# Mutating a nanobody against ribosomal protein bS20

Lysine is the signature residue of this site on bS20, a protein of the bacterial small ribosomal subunit. Its long side chain ends in a positive charge, and it recurs along the site's helices among leucines, alanines and glutamates. The binder is a 122-residue nanobody.

Target sequence: MPHTKSAWKRLRSSELRRRRNRTTVKGIKLQTREAAEALASGDATKATPAFQATVSKLDKAAARGVIHKNKAARLKSKLAKKLNNLKPKPAEAPKS

Starting nanobody: QVQLQESGGGLVQAGGSLRLSCAKSGRTYVTIYDGWFRQAPGKEREFVAAIWAGSGITNYADSVKGRFTILRDKGMNTAYLQMNSLEPEDTAVYYCAALEFDPDTFDLYNFWGQGTQVTVSS

This is the structural model for those sequences.
Amino acid sequence: MPHTKSAWKRLRSSELRRRRNRTTVKGIKLQTREAAEALASGDATKATPAFQATVSKLDKAAARGVIHKNKAARLKSKLAKKLNNLKPKPAEAPKS
Amino acid sequence: QVQLQESGGGLVQAGGSLRLSCAKSGRTYVTIYDGWFRQAPGKEREFVAAIWAGSGITNYADSVKGRFTILRDKGMNTAYLQMNSLEPEDTAVYYCAALEFDPDTFDLYNFWGQGTQVTVSS
Repeated sequence: MPHTKSAWKRLRSSELRRRRNRTTVKGIKLQTREAAEALASGDATKATPAFQATVSKLDKAAARGVIHKNKAARLKSKLAKKLNNLKPKPAEAPKS
Repeated sequence: QVQLQESGGGLVQAGGSLRLSCAKSGRTYVTIYDGWFRQAPGKEREFVAAIWAGSGITNYADSVKGRFTILRDKGMNTAYLQMNSLEPEDTAVYYCAALEFDPDTFDLYNFWGQGTQVTVSS
């Protein structure tokens, strides 16, 4: 009987953790779409804050163990490269 | 992935007009910009025009400013190049291009069409 109450506590804690993880992942996806739309404006004054917000959510997710820290670092590096390459000119065509 | 298909090329007399179309199909990404490039025989591929998908801001090569207009139709997922006052020097294979962002992987991809021939006769 006592272990049954302990099993119930673990089940409830696991479900609360799953809910928080789903909310965190959804938040990253929504913020990432907003950052991509800001990038598509061609306006760095919009893109920089949106990317910084995405970095913050990635850091929080990694700190909570929702995503692995190496994944968060890789994604942050990709975002920094995109922001550094935000120019009015498109990428050059490959040479023939 | 994403496939780009140009249409609307052909033969036109100098001073004439053509409209090129670039239809996108396949997986949905977030478009950053759509663009047009061209390659004349014996020359390197060169930039023609681009449009930022979110803002609608445009960029043009100096050689086409005032004559060419890039347009985008979000509902049709299609980009256009309106080419007016065509000159023989505009003769080239025209390629559409798109810079696409994958919000799941954070990758940027350059996609290219197969090209459409535009020939401007004197």

All structures and binding effects here are computed estimates that would still need testing in the laboratory. Residues are numbered sequentially along each chain, without an antibody numbering scheme.

Every mutation is in the nanobody, and each variant is compared with the template, the best design so far. The first template is the starting nanobody, which has no reliably predicted position on the target.

## Y33F and F106N

Pairing Y33F in CDR1 with F106N in CDR3 is expected to reduce affinity. Tyr33 loses its hydroxyl, and Phe106 trades its ring for a small polar amide. Neither design docks convincingly, so contacts cannot explain the difference.

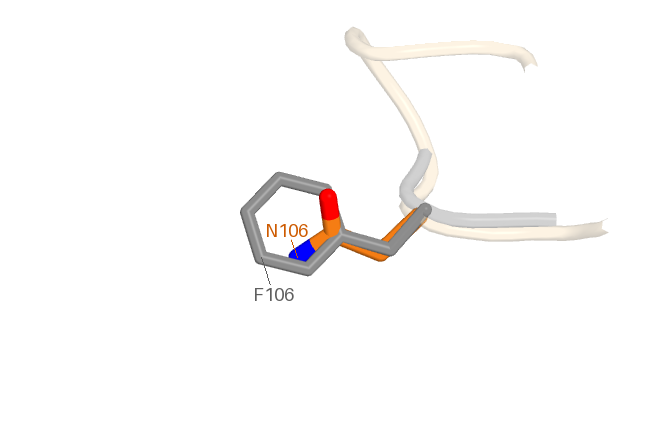
F106N with the old binder overlaid on the new pose and no target residue near enough to draw; close-ups show old side chains in gray, new ones in orange and target residues in blue. Each close-up shows one of several predicted models, with close polar atoms joined by dashes; the text follows the consensus of the predictions, so the two can differ.

## W52V and G54V

With W52V and G54V, both in CDR2, the variant underperforms in silico. Valine is much smaller than tryptophan and stiffer than glycine. The binding mode stays uncertain, leaving the cause unknown.

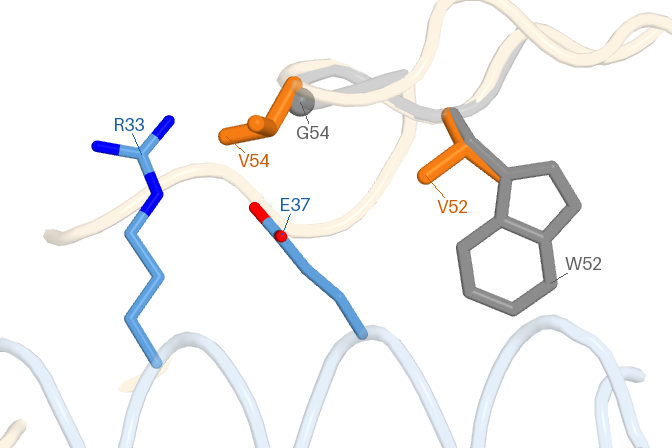
W52V and G54V near target Arg33 and Glu37, with the old binder overlaid on the new pose.

## I57L and F101L

I57L in CDR2 and F101L in CDR3 are together expected to reduce affinity. Both positions remain hydrophobic, although 101 loses its aromatic ring. There is still no dependable interface to interpret.

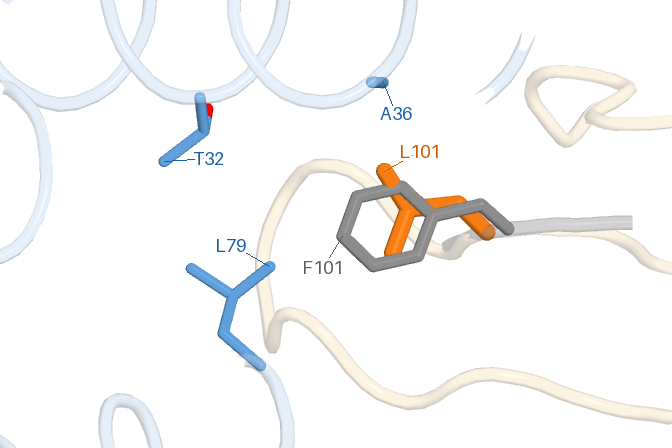
F101L with target Thr32, Ala36 and Leu79.

## V30L and F101N

The variant carrying V30L in CDR1 and F101N in CDR3 underperforms in silico. The first mutation enlarges an aliphatic side chain, and the second makes a hydrophobic position polar. Docking remains unresolved, so neither can be singled out.

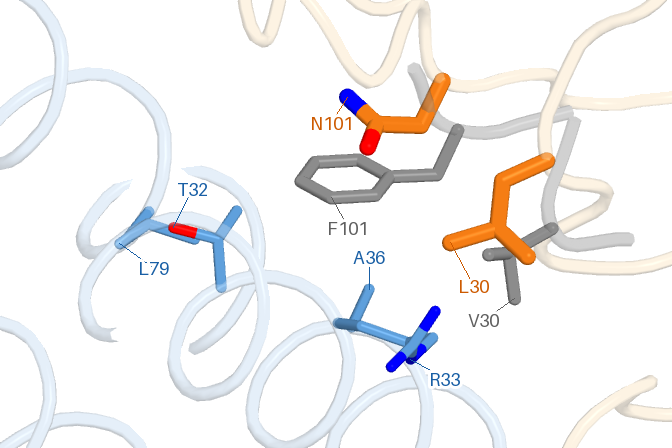
V30L and F101N with target Thr32, Arg33, Ala36 and Leu79.

## Y33D and I57Q

Combining Y33D with I57Q is expected to reduce affinity. Aspartate brings a negative charge to CDR1, and glutamine a polar amide to CDR2. An acid might seem suited to a lysine-rich target, but no trustworthy pose emerges, and the starting nanobody remains the template.

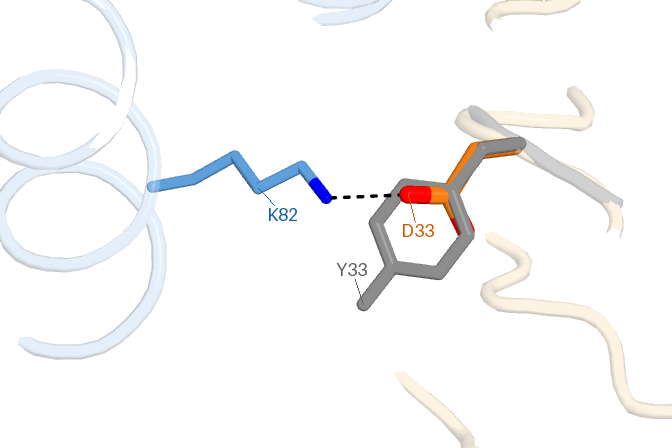
Y33D near target Lys82, with the old binder overlaid on the new pose.

## G54K and L108F

G54K in CDR2, together with L108F in CDR3, is expected to enhance affinity. A well-defined complex now appears. The binder's Lys54 rests against target Ala40, and their backbones share a hydrogen bond. Its Phe108 lies against target Leu39 and Lys82.

A broad ring suits both leucine and the hydrocarbon stem of lysine, so Phe108 may help seat CDR3. Lys54 forms no salt bridge, which leaves the role of its charge unclear. The credit belongs to the pair, and both mutations enter the template.

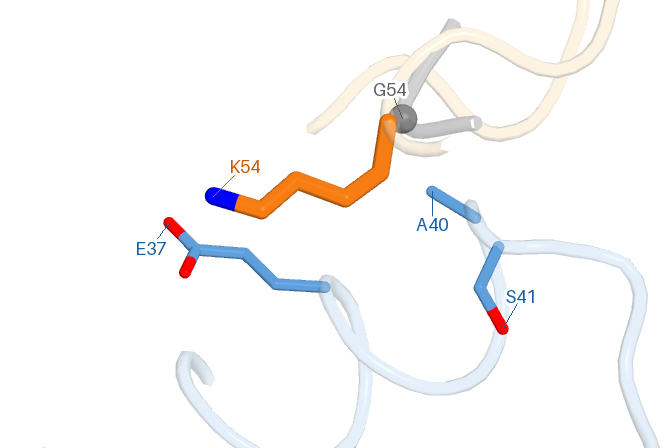
G54K with target Glu37, Ala40 and Ser41.

## I32G and F106Y

The I32G and F106Y variant underperforms in silico by a wide margin. In the template, Ile32 of CDR1 touches target Leu39, while Phe106 nestles among target Thr32, Thr54, Leu58, Leu75 and Leu79. After mutation, the pose is no longer reliable.

Glycine removes the side chain that met Leu39, and tyrosine would bring a hydroxyl into a largely nonpolar patch. Either could account for the loss.

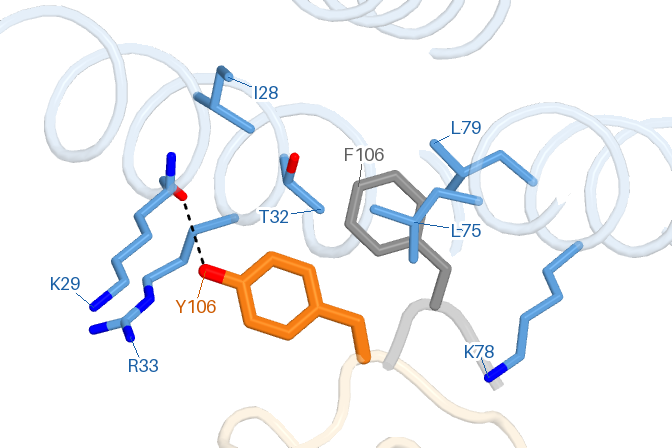
F106Y with nearby target residues, including Thr32, Leu75 and Leu79.

## Y33T and L99P

Y33T with the CDR3 mutation L99P is expected to reduce affinity. Tyr33 only grazes target Leu86 in the template, whereas Leu99 leans on target Lys82. Neither replacement keeps a stable contact, although the binder's Lys54 picks up target Ser41. Lost packing on Lys82, or proline's constraint on the loop, may outweigh that gain.

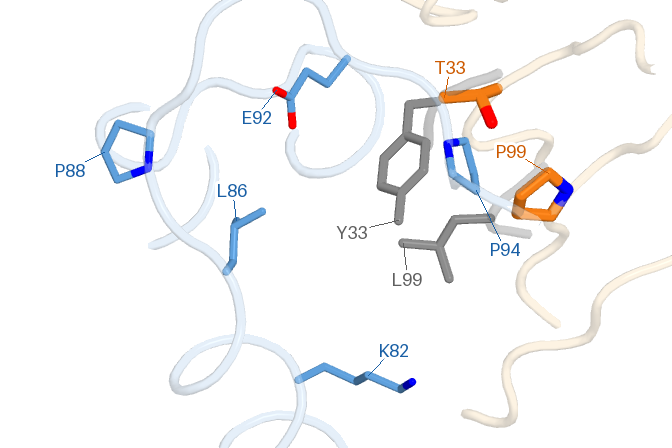
Y33T and L99P with nearby target residues, including Lys82 and Leu86.

## K54G and T105S

Restoring glycine through K54G while adding T105S in CDR3 is expected to reduce affinity sharply. The template's Lys54 packs and hydrogen bonds with target Ala40, and its Thr105 makes a backbone hydrogen bond to target Lys78. The variant has no settled binding mode.

Backbone bonds could in principle survive both mutations. The smaller residues may instead cost packing or loosen the loops that position those bonds.

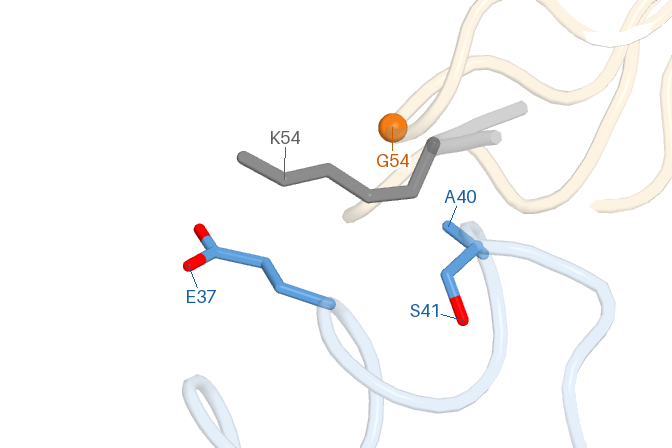
K54G with target Glu37, Ala40 and Ser41.

## F106L and F108I

Making both F106L and F108I gives a variant that underperforms heavily in silico. Phe106 occupies the target patch around Leu58, Leu75 and Leu79, and Phe108 covers target Leu39 and Lys82. With both rings gone, the complex cannot be placed with confidence. The replacements are still hydrophobic, which suggests that size and shape matter at one or both positions.

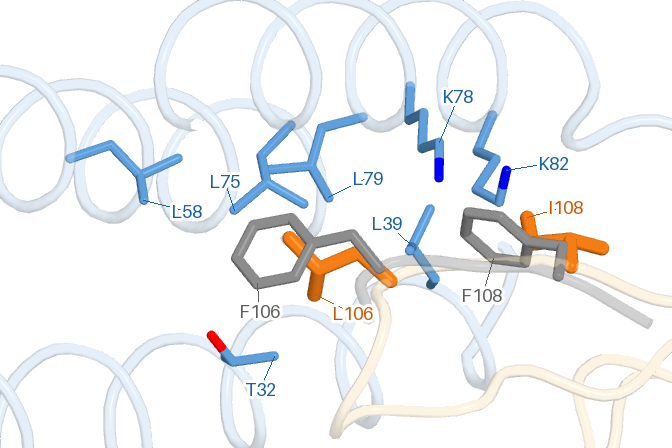
F106L and F108I with nearby target residues, including Leu39, Leu75, Leu79 and Lys82.

## Y33I and F101Y

Together, Y33I and F101Y are expected to reduce affinity substantially. Tyr33 has only its marginal contact with target Leu86, but Phe101 sits against target Thr32, Ala36 and Leu79. The variant's placement is uncertain. An added hydroxyl may fit poorly on that mostly nonpolar surface, though Y33I could also contribute.

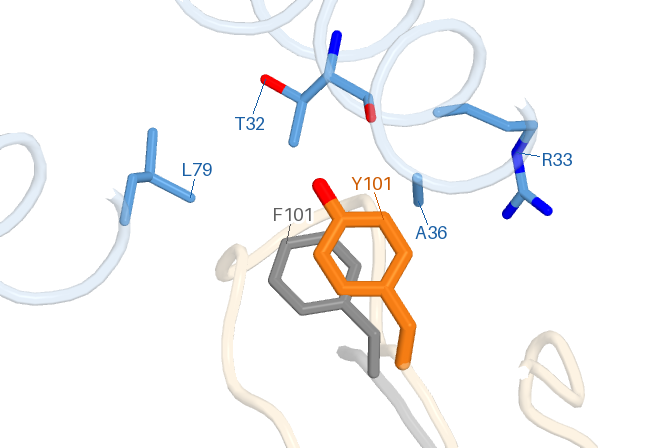
F101Y with target Thr32, Arg33, Ala36 and Leu79, the variant overlaid on the earlier design's pose.

## I57L and D104G

When I57L accompanies D104G in CDR3, the variant severely underperforms in silico. Ile57 merely brushes target Ser41, while Asp104 forms a salt bridge with target Lys29. No dependable pose remains after mutation. Glycine cannot pair with lysine and also makes the loop more flexible, so D104G is the likelier cause, though it is not tested alone.

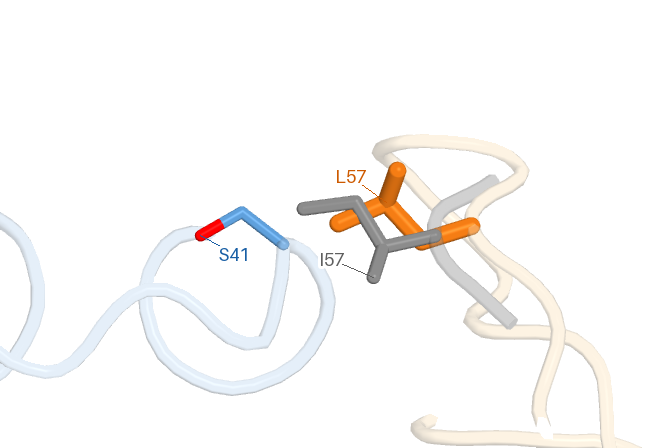
I57L beside target Ser41.

## Y33F and K54Y

The pair Y33F and K54Y is expected to reduce affinity. The template's light touch on target Leu86 and its contacts with target Ala40 give way to an ill-defined complex. A rigid ring may suit position 54 less well than flexible lysine, but the effect cannot be separated from that of Y33F.

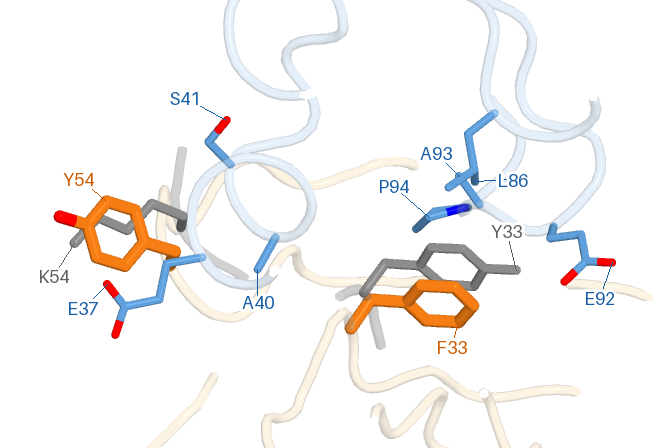
K54Y and Y33F with nearby target residues, including Glu37, Ala40, Ser41 and Leu86.

## P103L

On its own, P103L in CDR3 outperforms the template in silico. Pro103 scarcely reaches target Thr32 and Arg33, whereas Leu103 packs against both and against Lys29. Leucine's longer reach probably lets it cover the nonpolar portions of these polar side chains, and removing proline may also free the backbone.

The nanobody shifts as well. Its Ile32 and Trp52 now pack against target Glu37, and Lys54 makes a backbone hydrogen bond to that residue. In exchange, binder Val30, Ile32 and Trp52 lose their contacts with target Ala36, Leu39 and Gly42, respectively. The benefit may therefore extend beyond the mutated position. P103L joins the template.

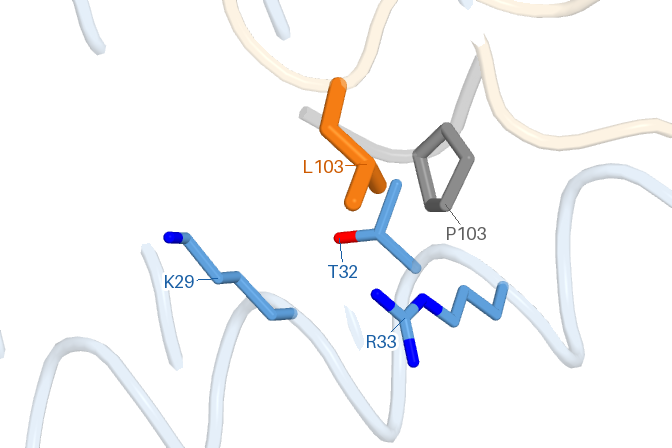
P103L with target Lys29, Thr32 and Arg33.

## A97S and D107E

A97S and D107E, both in CDR3, are expected to leave affinity essentially unchanged. Position 97 has no lasting target contact as alanine or serine. Asp107 forms a salt bridge with target Lys78, and the longer Glu107 pairs with both Lys78 and Lys82. The binder's Phe106 also gains a backbone hydrogen bond to target Lys82, and Phe108 reaches target Ala40.

These extra contacts bring no clear predicted gain, perhaps because charge pairing must compete with water. The template stays as it is.

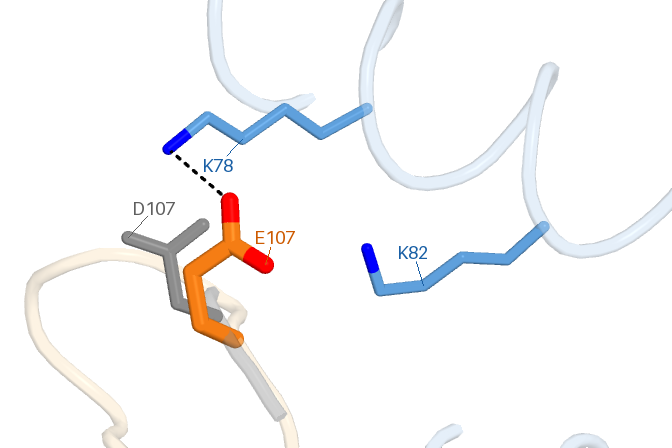
D107E with target Lys78 and Lys82.

## Y33Q and W52F

Y33Q combined with W52F is expected to enhance affinity. In the current template, Tyr33 hydrogen bonds to the backbone of target Lys89 and Pro90 and rests on Pro90, while Gln33 makes no persistent contact. Phe52 meets the same target residues as Trp52: Glu37, Ala40 and Ser41.

These contacts do not explain the improvement. The smaller ring may fit the helix more comfortably, and the contacts near the target's C terminus appear dispensable. Both mutations are kept.

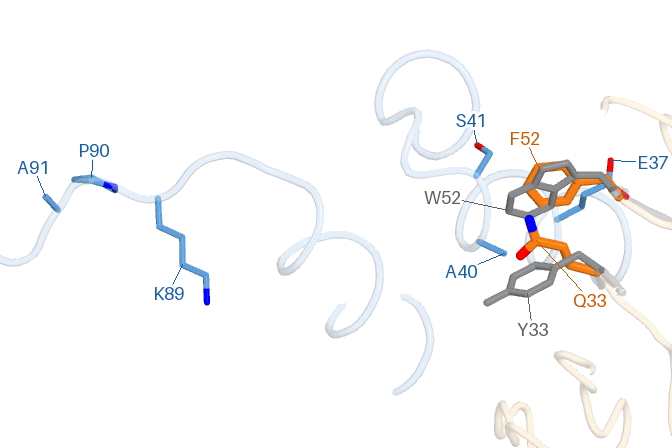
W52F and Y33Q with nearby target residues, including Glu37, Ala40, Ser41, Lys89 and Pro90.

## The resulting nanobody

The best design carries Y33Q, W52F, G54K, P103L and L108F. It far outperforms the starting nanobody in silico and has a confidently predicted interface.

Final sequence: QVQLQESGGGLVQAGGSLRLSCAKSGRTYVTIQDGWFRQAPGKEREFVAAIFAKSGITNYADSVKGRFTILRDKGMNTAYLQMNSLEPEDTAVYYCAALEFDLDTFDFYNFWGQGTQVTVSS

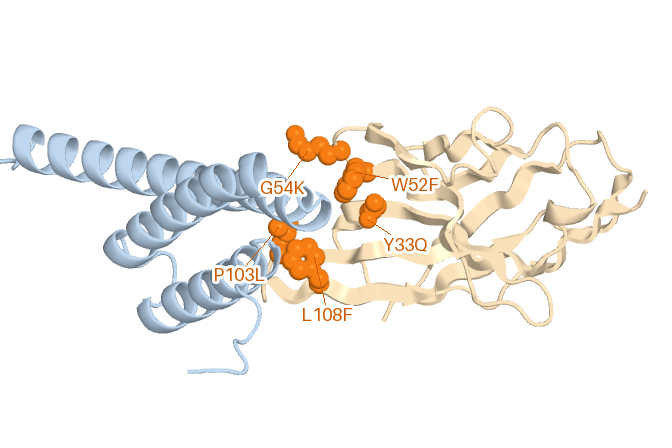
The final complex, with the target in pale blue, the nanobody in pale orange and side chains that differ from the start as orange spheres.

## What bS20 wants from a binder

The predictions favor a hydrophobic CDR3 laid across the target's helices. Binder Phe101 covers target Thr32 and Ala36, Phe106 meets Thr32, Leu75 and Leu79, and Phe108 lies on Ala36 and Lys82. Leucine is preferred to proline at 103, against target Lys29 and Thr32, and is the only mutation whose benefit is isolated.

Polar contacts border this core. An acid at binder position 107 pairs with target Lys78, with aspartate appearing sufficient, and Thr105 makes a backbone hydrogen bond to the same lysine. Asp104 also seems worth keeping, although its earlier salt bridge is not among the final contacts.

The other loops gather around target Glu37. Binder Lys54 and Ser55 hydrogen bond to it, and Phe52 packs across Glu37, Ala40 and Ser41. In CDR1, aliphatic Val30 meets target Arg33, and Ile32 meets Ala36 and Glu37. Position 33 need not touch the target.

The predictions argue against shrinking the CDR3 phenylalanines or making them more polar, against glycine at binder positions 32, 54 or 104, and against proline at 99. Each of these cautions comes from paired mutations, so the individual costs remain uncertain.